Designing an antibody Fv against lysozyme

The starting design is an antibody Fv that sits against a helix of its target, lysozyme, and the loop and strand that follow it. All structures here are predicted, and the effect of each substitution is inferred from a computed assessment of the interface, not measured.

Target sequence: MIYVSSNEEINYSPKNYVEEVVTNIGMLLKVCKEEQPLNRDFSFDSDLIDKNINVVENRITSQLLEMFRKYEPRAILKTTEIKMTDKHNNDFDIELGIEVINIE

Starting design: VH: QVQLVQSGAEVKKPGASVKVSCKASGYTLTDYDMNWVRQATGQGLEWMGWIFRERSYTGYAQKFQGRVTMTRNTSISTAYMELSSLRSEDTAVYYCAREGDEDEGLALGYWGQGTTVTVSS VL: QSVLTQPPSVSAAPGQKVTISCSGSSSNINYLFFSWYQQLPGTAPKLLIYDTKPGSSGIPDRFSGSKSGTSATLGITGLQTGDEADYYCGTIDVDELYELVFGGGTKLTVL

Predicted structure:
Amino acid sequence: MIYVSSNEEINYSPKNYVEEVVTNIGMLLKVCKEEQPLNRDFSFDSDLIDKNINVVENRITSQLLEMFRKYEPRAILKTTEIKMTDKHNNDFDIELGIEVINIE
Amino acid sequence: QVQLVQSGAEVKKPGASVKVSCKASGYTLTDYDMNWVRQATGQGLEWMGWIFRERSYTGYAQKFQGRVTMTRNTSISTAYMELSSLRSEDTAVYYCAREGDEDEGLALGYWGQGTTVTVSS
Amino acid sequence: QSVLTQPPSVSAAPGQKVTISCSGSSSNINYLFFSWYQQLPGTAPKLLIYDTKPGSSGIPDRFSGSKSGTSATLGITGLQTGDEADYYCGTIDVDELYELVFGGGTKLTVL
């Protein structure tokens, strides 16, 4: 299991097959994160945050599964986790668990 | 308009190979994956694999791993499926199929007319 | 060995409604979405429904799709004799190679 986070720097000089895949997934993850409507999904009402996180995780997972198949089929998405870093500023990070498969 | 036109019917002996072509028009071949699906007479659809769009990555169903090769020639907009070590149970209609337009996800929205391959002694 | 189970046949009279079920058989299989294909005799399959939406090739409103968990249902209302065909559900298994998986097919007879 390899973990890729939306807050990590992109490795623009990948040296092998696995690093190349991880770089591409990192780029896809940043695009996916930028497309989220943060203020609608993460209400400032703290009583609703946990419920909303599960809904957002499911939506992000569905979007990433399609993006992986279309743009980086060498990666299998296994887990998606949202970590709120500042709920009053709508800051969050996304952590993916992936497996890299051998396609030749 | 998107169109997939396949090569004609083939009759092969056991142990031979067959290479089916699929000529694409109405789009750039490398913008979409190409899938191959077969159907034995009176039976269901069986996915064989795909060749990835801009890069020549392939994914093959486990049943065909080691016997199937999917390729393309982008200069003539043609995809190919080659199946080796043919057996009588490989007798089927072979289809190329492309994913549908953007709003159709990864479902197979465009199909070739099919190529009948008969394997007999 | 299909991981999607469909009834082998269904039948109804013209003007009636039918549903065709498609059930996943394993908790270890993650599905991206469900699709439905119509295969008229002697022709290539045609995409009817992707997820719960009609395909783009002019599919009549009387065809509909729904899903729940690992299961999907194709609904056909106002049956016509021209609807007599084989119907396949499909999905993408996202656990391994993004394999397309088809159900075994359902033969619809319009009596």
């Amino acid at each position: 299991m390899i973990y890729v986070s939306s807050n990590e720097e992109i490795n623009y000089s990948p040296k092998n097959y696995v690093e190349e895949v991880v770089t591409n997934i990192g780029m896809l993850l940043k695009v996916c994160k930028e497309e989220q409507p943060l203020n609608r999904d993460f209400s400032f009402d703290s009583d609703l945050i946990d419920k909303n996180i599960n809904v957002v995780e499911n939506r992000i997972t569905s979007q990433l599964l399609e993006m992986f198949r279309k743009y980086e089929p060498r990666a299998i998405l296994k887990t998606t986790e949202i970590k709120m870093t500042d709920k009053h500023n709508n800051d969050f990070d996304i952590e993916l668990g992936i497996e890299v498969i051998n396609i030749e | 308009q998107v169109q997939l036109v396949q090569s004609g019917a083939e009759v092969k002996k056991p142990g031979a190979s067959v290479k089916v072509s699929c000529k694409a028009s109405g789009y750039t071949l490398t913008d979409y994956d190409m899938n191959w699906v077969r159907q034995a007479t009176g039976q269901g659809l069986e996915w064989m694999g795909w060749i990835f769009r801009e890069r020549s990555y392939t994914g093959y169903a486990q049943k065909f791993q080691g016997r199937v090769t999917m390729t393309r020639n982008t200069s003539i907009s043609t995809a190919y499926m080659e199946l080796s070590s043919l057996r009588s149970e490989d007798t089927a209609v072979y289809y190329c199929a492309r994913e549908g337009d953007e709003d159709e996800g990864l479902a197979l929205g465009y199909w070739g007319q099919g190529t009948t391959v008969t394997v007999s002694s | 060995q299909s991981v999607l189970t469909q009834p082998p046949s269904v039948s109804a009279a013209p003007g009636q409604k039918v549903t065709i079920s498609c059930s996943g058989s394993s908790s270890n299989i993650n599905y991206l979405f469900f699709s439905w294909y119509q295969q008229l005799p002697g022709t290539a399959p045609k995409l009817l429904i992707y997820d719960t939406k009609p395909g783009s090739s002019g599919i009549p409103d009387r065809f509909s799709g729904s899903k729940s968990g690992t299961s999907a249902t194709l609904g056909i209302t106002g049956l016509q004799t021209g609807d007599e065909a084989d119907y396949y559900c499909g999905t993408i298994d996202v656990d391994e190679l993004y394999e397309l998986v088809f159900g075994g097919g359902t033969k619809l007879t319009v009596l």

Numbering runs sequentially along each chain. Target Arg69, on the helix, forms a salt bridge with VH Asp33 and is surrounded by VH Trp50, VH Leu106 and VL Tyr98. VH Phe52 rests on target Lys70, Tyr71 and Pro73, while VH Arg53 and Arg55 lie near the like charges of target Arg69 and Arg74, respectively. This design is the current lead until another improves on it.

The first design, VH D33W+F52W+Y57Q, is predicted to be deleterious. It gives up the acid paired with target Arg69, enlarges the ring on Pro73 and removes the tyrosine contacting Arg74 and Ile103. No reliable pose emerges, and the three effects cannot be separated.

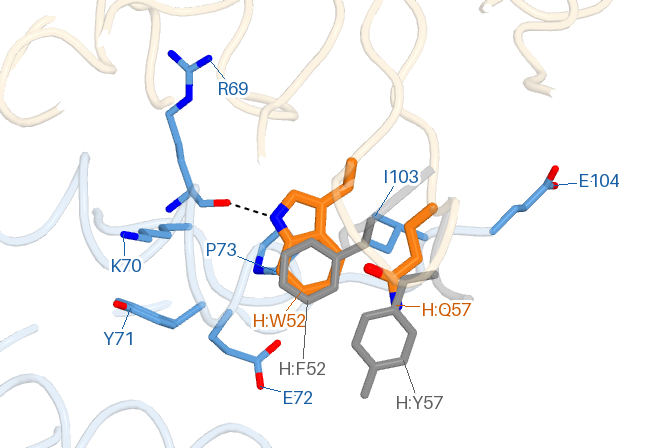
VH F52W and Y57Q near target Lys70, Pro73 and Ile103, with old side chains gray, new ones orange and target residues blue. Here and below, any dashes link polar atoms that lie close in one sampled model; the discussion ignores those that don't recur across predictions.

With VH F52L+R53Y, computed binding goes down. The new contacts are uncertain, but leucine may cover target Tyr71 and Pro73 less well than a flat ring, and the arginine's hydrogen bond to the target Lys70 backbone may be lost.

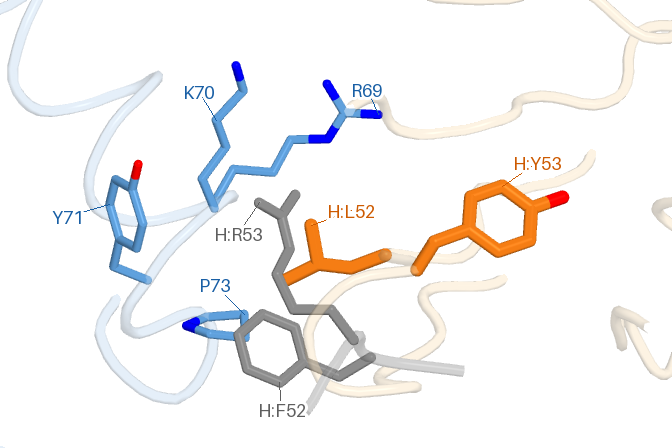
VH F52L+R53Y beside target Arg69, Lys70, Tyr71 and Pro73.

VH R53E alone is predicted to be neutral and is not kept. Relief of repulsion with target Arg69 might offset losing the arginine's contacts with Lys70, though the pose is too uncertain to tell.

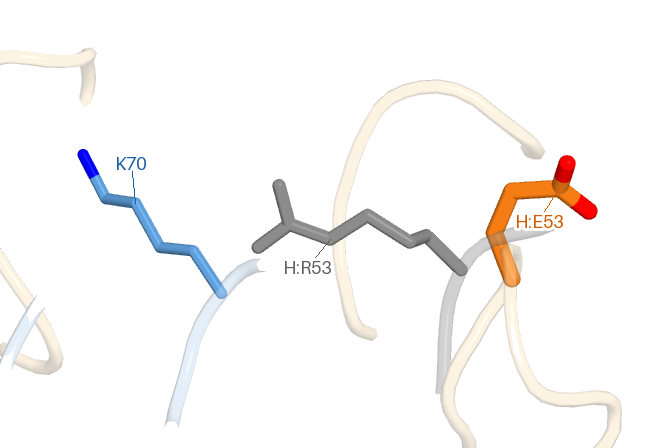
VH R53E laid onto the starting pose beside target Lys70.

Computed binding falls with VL E96G. The glutamate only grazes target Ile76 and the variant cannot be placed reliably, so contacts do not explain this. Glycine may loosen the loop.

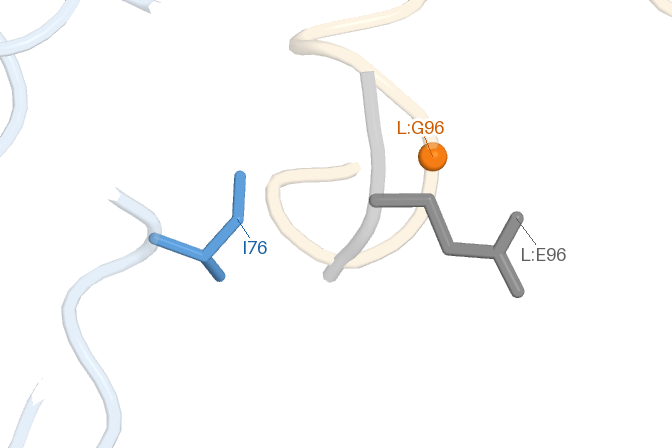
VL E96G near target Ile76.

VH W50D + VL L97S is predicted to be deleterious. The tryptophan lies against target Arg69 and Pro73, and the leucine brushes Ile76 and Ile101. Small polar replacements probably sacrifice that coverage, although their placement is unresolved.

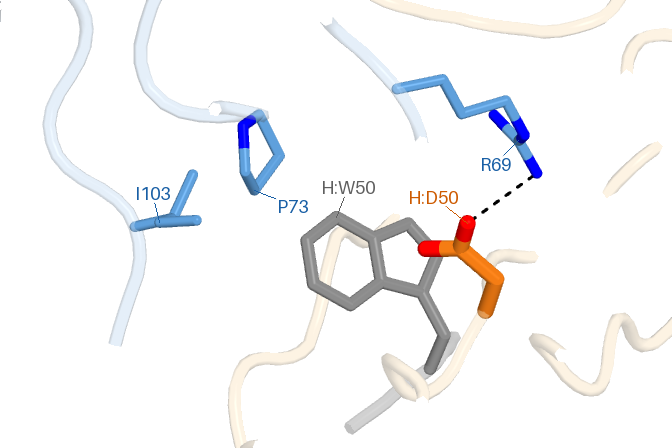
VH W50D with target Arg69, Pro73 and Ile103.

Combining VH L106D with VL L32W+Y98L lowers computed binding. The original residues contact target Arg69 and Lys70, Leu65, and Arg69 and Ile76, respectively. There is no dependable new pose, but a leucine side chain cannot offer hydrogen bonds as tyrosine can, and VL Tyr98 makes one to the target Ala75 backbone.

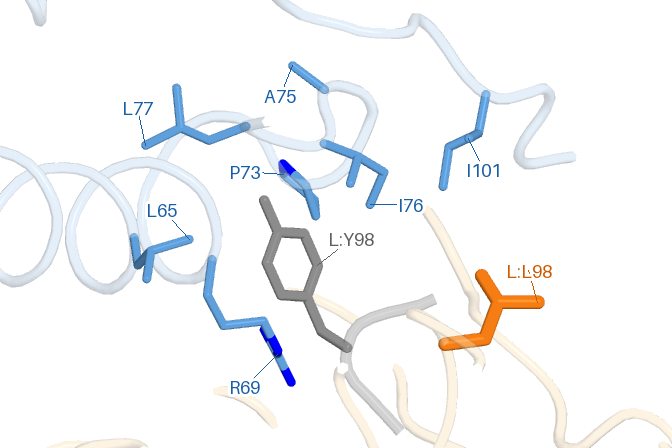
VL Y98L laid onto the starting pose near target Arg69, Ala75 and Ile76.

For VH D33F+F52Y, computed binding goes down. Phenylalanine cannot keep the salt bridge to target Arg69 and may crowd this polar site. The pose is uncertain, and the tyrosine's own effect is not isolated.

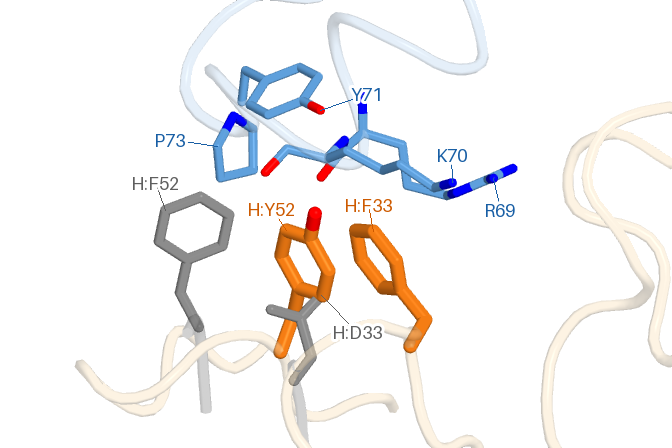
VH D33F+F52Y beside target Arg69, Lys70, Tyr71 and Pro73.

VH R55Q + VL L32D is predicted to be deleterious. It removes a positive charge near target Arg74 but puts an acid where leucine meets target Leu65. Losing that hydrophobic contact may outweigh any relief, though no trustworthy pose confirms it.

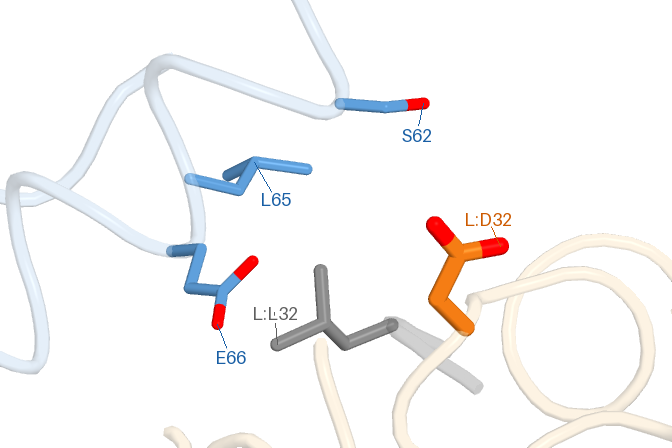
VL L32D laid onto the starting pose near target Ser62, Leu65 and Glu66.

With VH D33N+E104Q, computed binding goes up, and this becomes the current lead. VH Asn33 trades the salt bridge to target Arg69 for a hydrogen bond to the Lys70 backbone, which an amide can donate and a carboxylate cannot. The VH Gly105 backbone also engages target Lys70 and VL Tyr31 reaches Asn58, while some packing on Lys70 and a bond to target Lys78 disappear. VH residue 104 has no steady contact before or after, but could contribute indirectly.

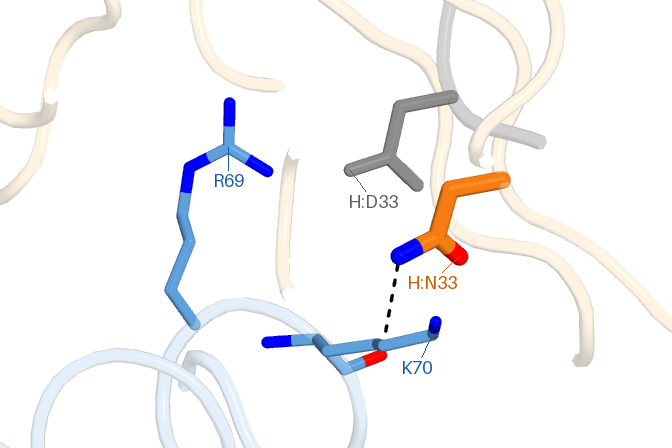
VH D33N beside target Arg69 and Lys70.

On this background, VL L97I sends computed binding down. Leucine only skims target Ile76, whereas isoleucine settles against Ile101 and other contacts appear elsewhere. These gains leave the decline unexplained.

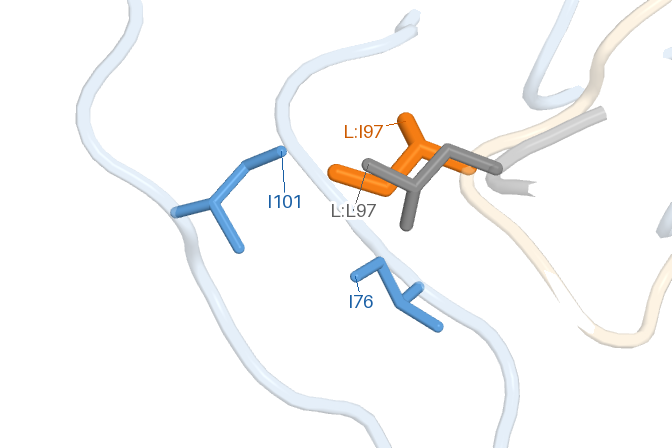
VL L97I with target Ile76 and Ile101.

VH F52N is predicted to be deleterious. Asparagine still touches target Pro73 and bonds to the Arg69 backbone, but loses the ring's contact with Tyr71. The pose shifts, breaking the bonds from VH Asn33 and Gly105 to target Lys70. An aromatic ring here probably helps seat the antibody.

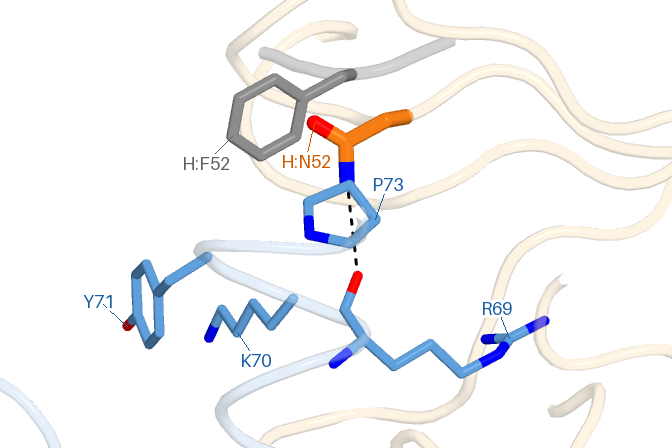
VH F52N near target Arg69, Lys70, Tyr71 and Pro73.

VH L106N is predicted to be beneficial and joins the current lead. Leucine simply lies against target Glu66, Arg69 and Lys70. Asparagine stays against Arg69, hydrogen bonds to it and to the Glu66 backbone, and also bonds to Glu66 through its own backbone. A neutral amide, both donor and acceptor, seems well suited to this patch of mixed charge. VH Asn35 also gains a bond to target Arg69.

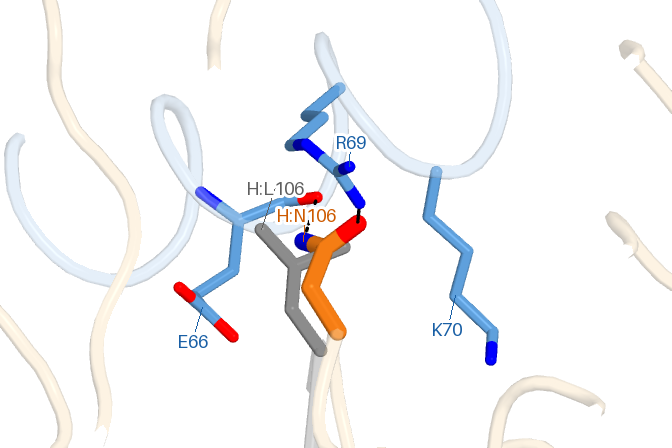
VH L106N beside target Glu66, Arg69 and Lys70.

Computed binding drops sharply with VH E99D+N106L. Restoring leucine removes the amide's hydrogen bonds, and shortening VH Glu99 may pull apart its salt bridge with target Lys70. The model finds no convincing pose.

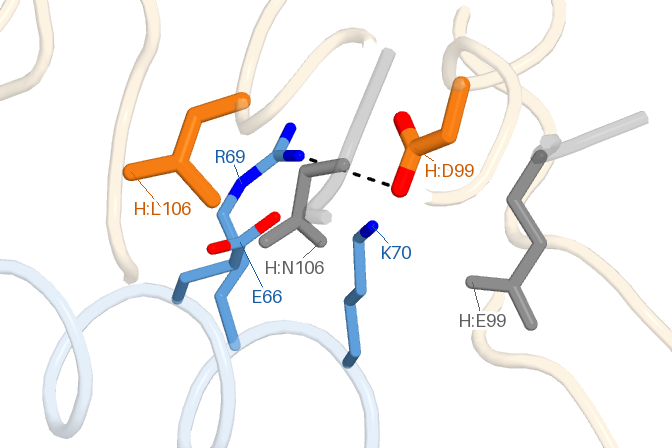
VH E99D+N106L near target Glu66, Arg69 and Lys70.

VH N106L + VL E99S lowers computed binding. Leucine packs against target Leu65 and Glu66 in place of the hydrogen bonds, and serine loses the glutamate's faint contact with Arg69. The pose moves, with VH Glu99 switching its salt bridge from target Lys70 to Arg69. This fits a preference for VH Asn106, although the serine may share responsibility.

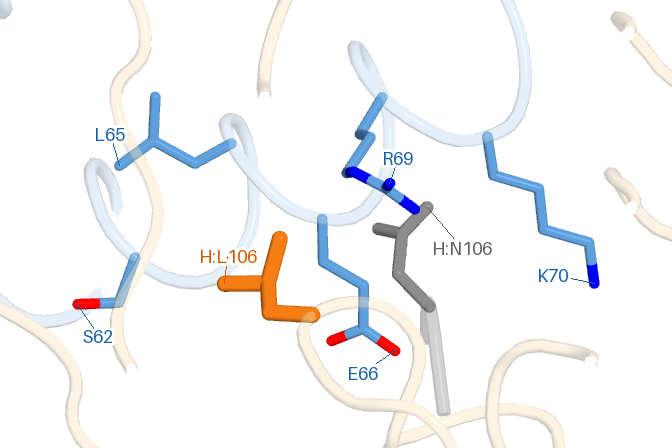
VH N106L with target Leu65, Glu66, Arg69 and Lys70.

With VH N33Q+F52Y+R55Y, computed binding rises, and all three substitutions enter the current lead. The longer VH Gln33 bonds to target Arg69 instead of the Lys70 backbone. VH Tyr52 keeps the ring contacts and adds hydrogen bonds to the target Lys70 and Tyr71 backbones. VH Arg55 had paired with target Glu20 while sitting near the like-charged Arg74; tyrosine instead lies against Arg74 and hydrogen bonds to it. No substitution can take sole credit, but the contrast with VH D33F+F52Y suggests that the company Tyr52 keeps matters.

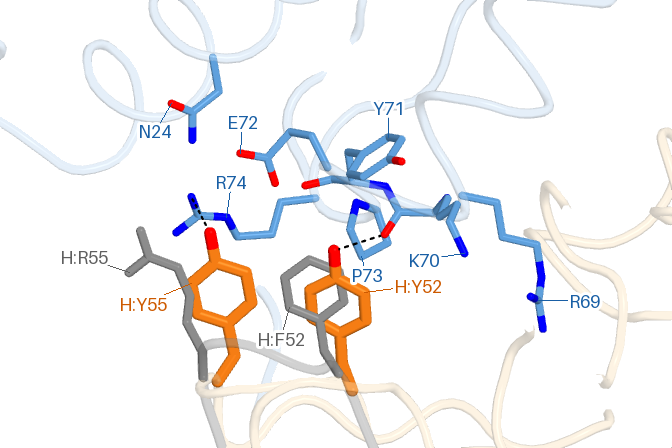
VH F52Y and R55Y near target Lys70, Tyr71, Pro73 and Arg74.

VH Y55K+N106L is predicted to be strongly deleterious. Lysine returns a positive charge to the position beside target Arg74, and leucine removes the amide that bonds to Glu66 and Arg69. Both are plausible costs, but the new arrangement is unresolved.

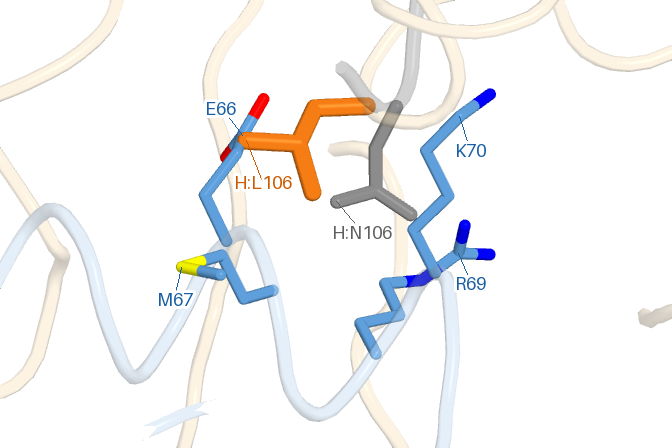
VH N106L laid onto the current lead's pose near target Glu66, Arg69 and Lys70.

For VH Y57V+G100P+E102D, computed binding goes down steeply. VH Tyr57 covers target Pro73 and Ile103, while the backbones of VH Gly100 and Glu102 bond to target Lys70 and Tyr71, respectively. Valine may fall short and proline may distort the loop, though without a reliable pose both are conjecture.

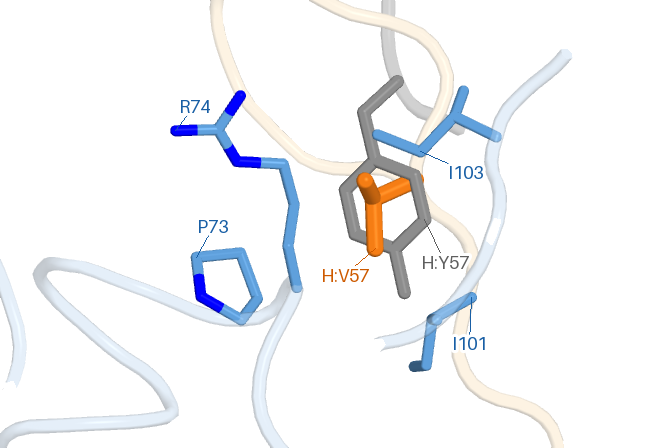
VH Y57V beside target Pro73, Arg74, Ile101 and Ile103.

The best design overall carries VH D33Q+F52Y+R55Y+E104Q+L106N, with VL unchanged. Its computed binding is far above that of the start, and its predicted interface is moderately confident.

Final design: VH: QVQLVQSGAEVKKPGASVKVSCKASGYTLTDYQMNWVRQATGQGLEWMGWIYREYSYTGYAQKFQGRVTMTRNTSISTAYMELSSLRSEDTAVYYCAREGDEDQGNALGYWGQGTTVTVSS VL: QSVLTQPPSVSAAPGQKVTISCSGSSSNINYLFFSWYQQLPGTAPKLLIYDTKPGSSGIPDRFSGSKSGTSATLGITGLQTGDEADYYCGTIDVDELYELVFGGGTKLTVL

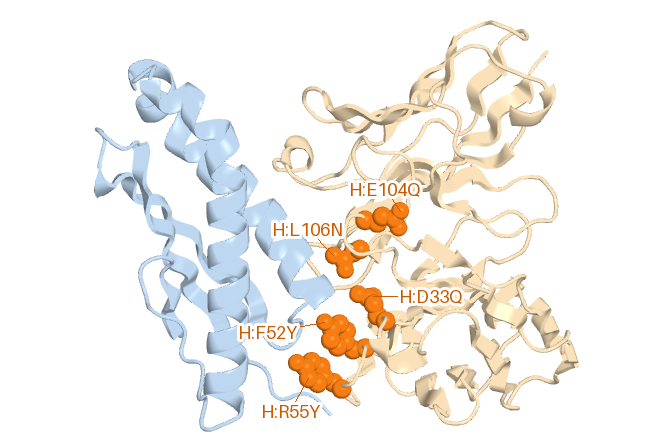
The whole final complex, with the target pale blue, the binder pale orange and side chains that differ from the start as orange spheres.

Against this target, the predictions favor hydrogen bonds to the charged helix at Glu66, Arg69 and Lys70, with aromatic rings covering its end and the following loop. For the helix, that means neutral amides at VH 33 and 106, glutamate at VH 99 to pair with target Lys70, and a VH CDR3 backbone able to reach Lys70 and Tyr71. Around target Pro73 and Arg74, it means VH Trp50 and tyrosines at VH 52, 55 and 57 and VL 98.

The predictions argue most directly against asparagine at VH 52, leucine at VH 106, glycine at VL 96 and isoleucine at VL 97. Less certainly, because these changes came in combination, they discourage bulky rings at VH 33, positive charge at VH 55, a shorter acid at VH 99, proline at VH 100, and trading the interface aromatics for smaller side chains.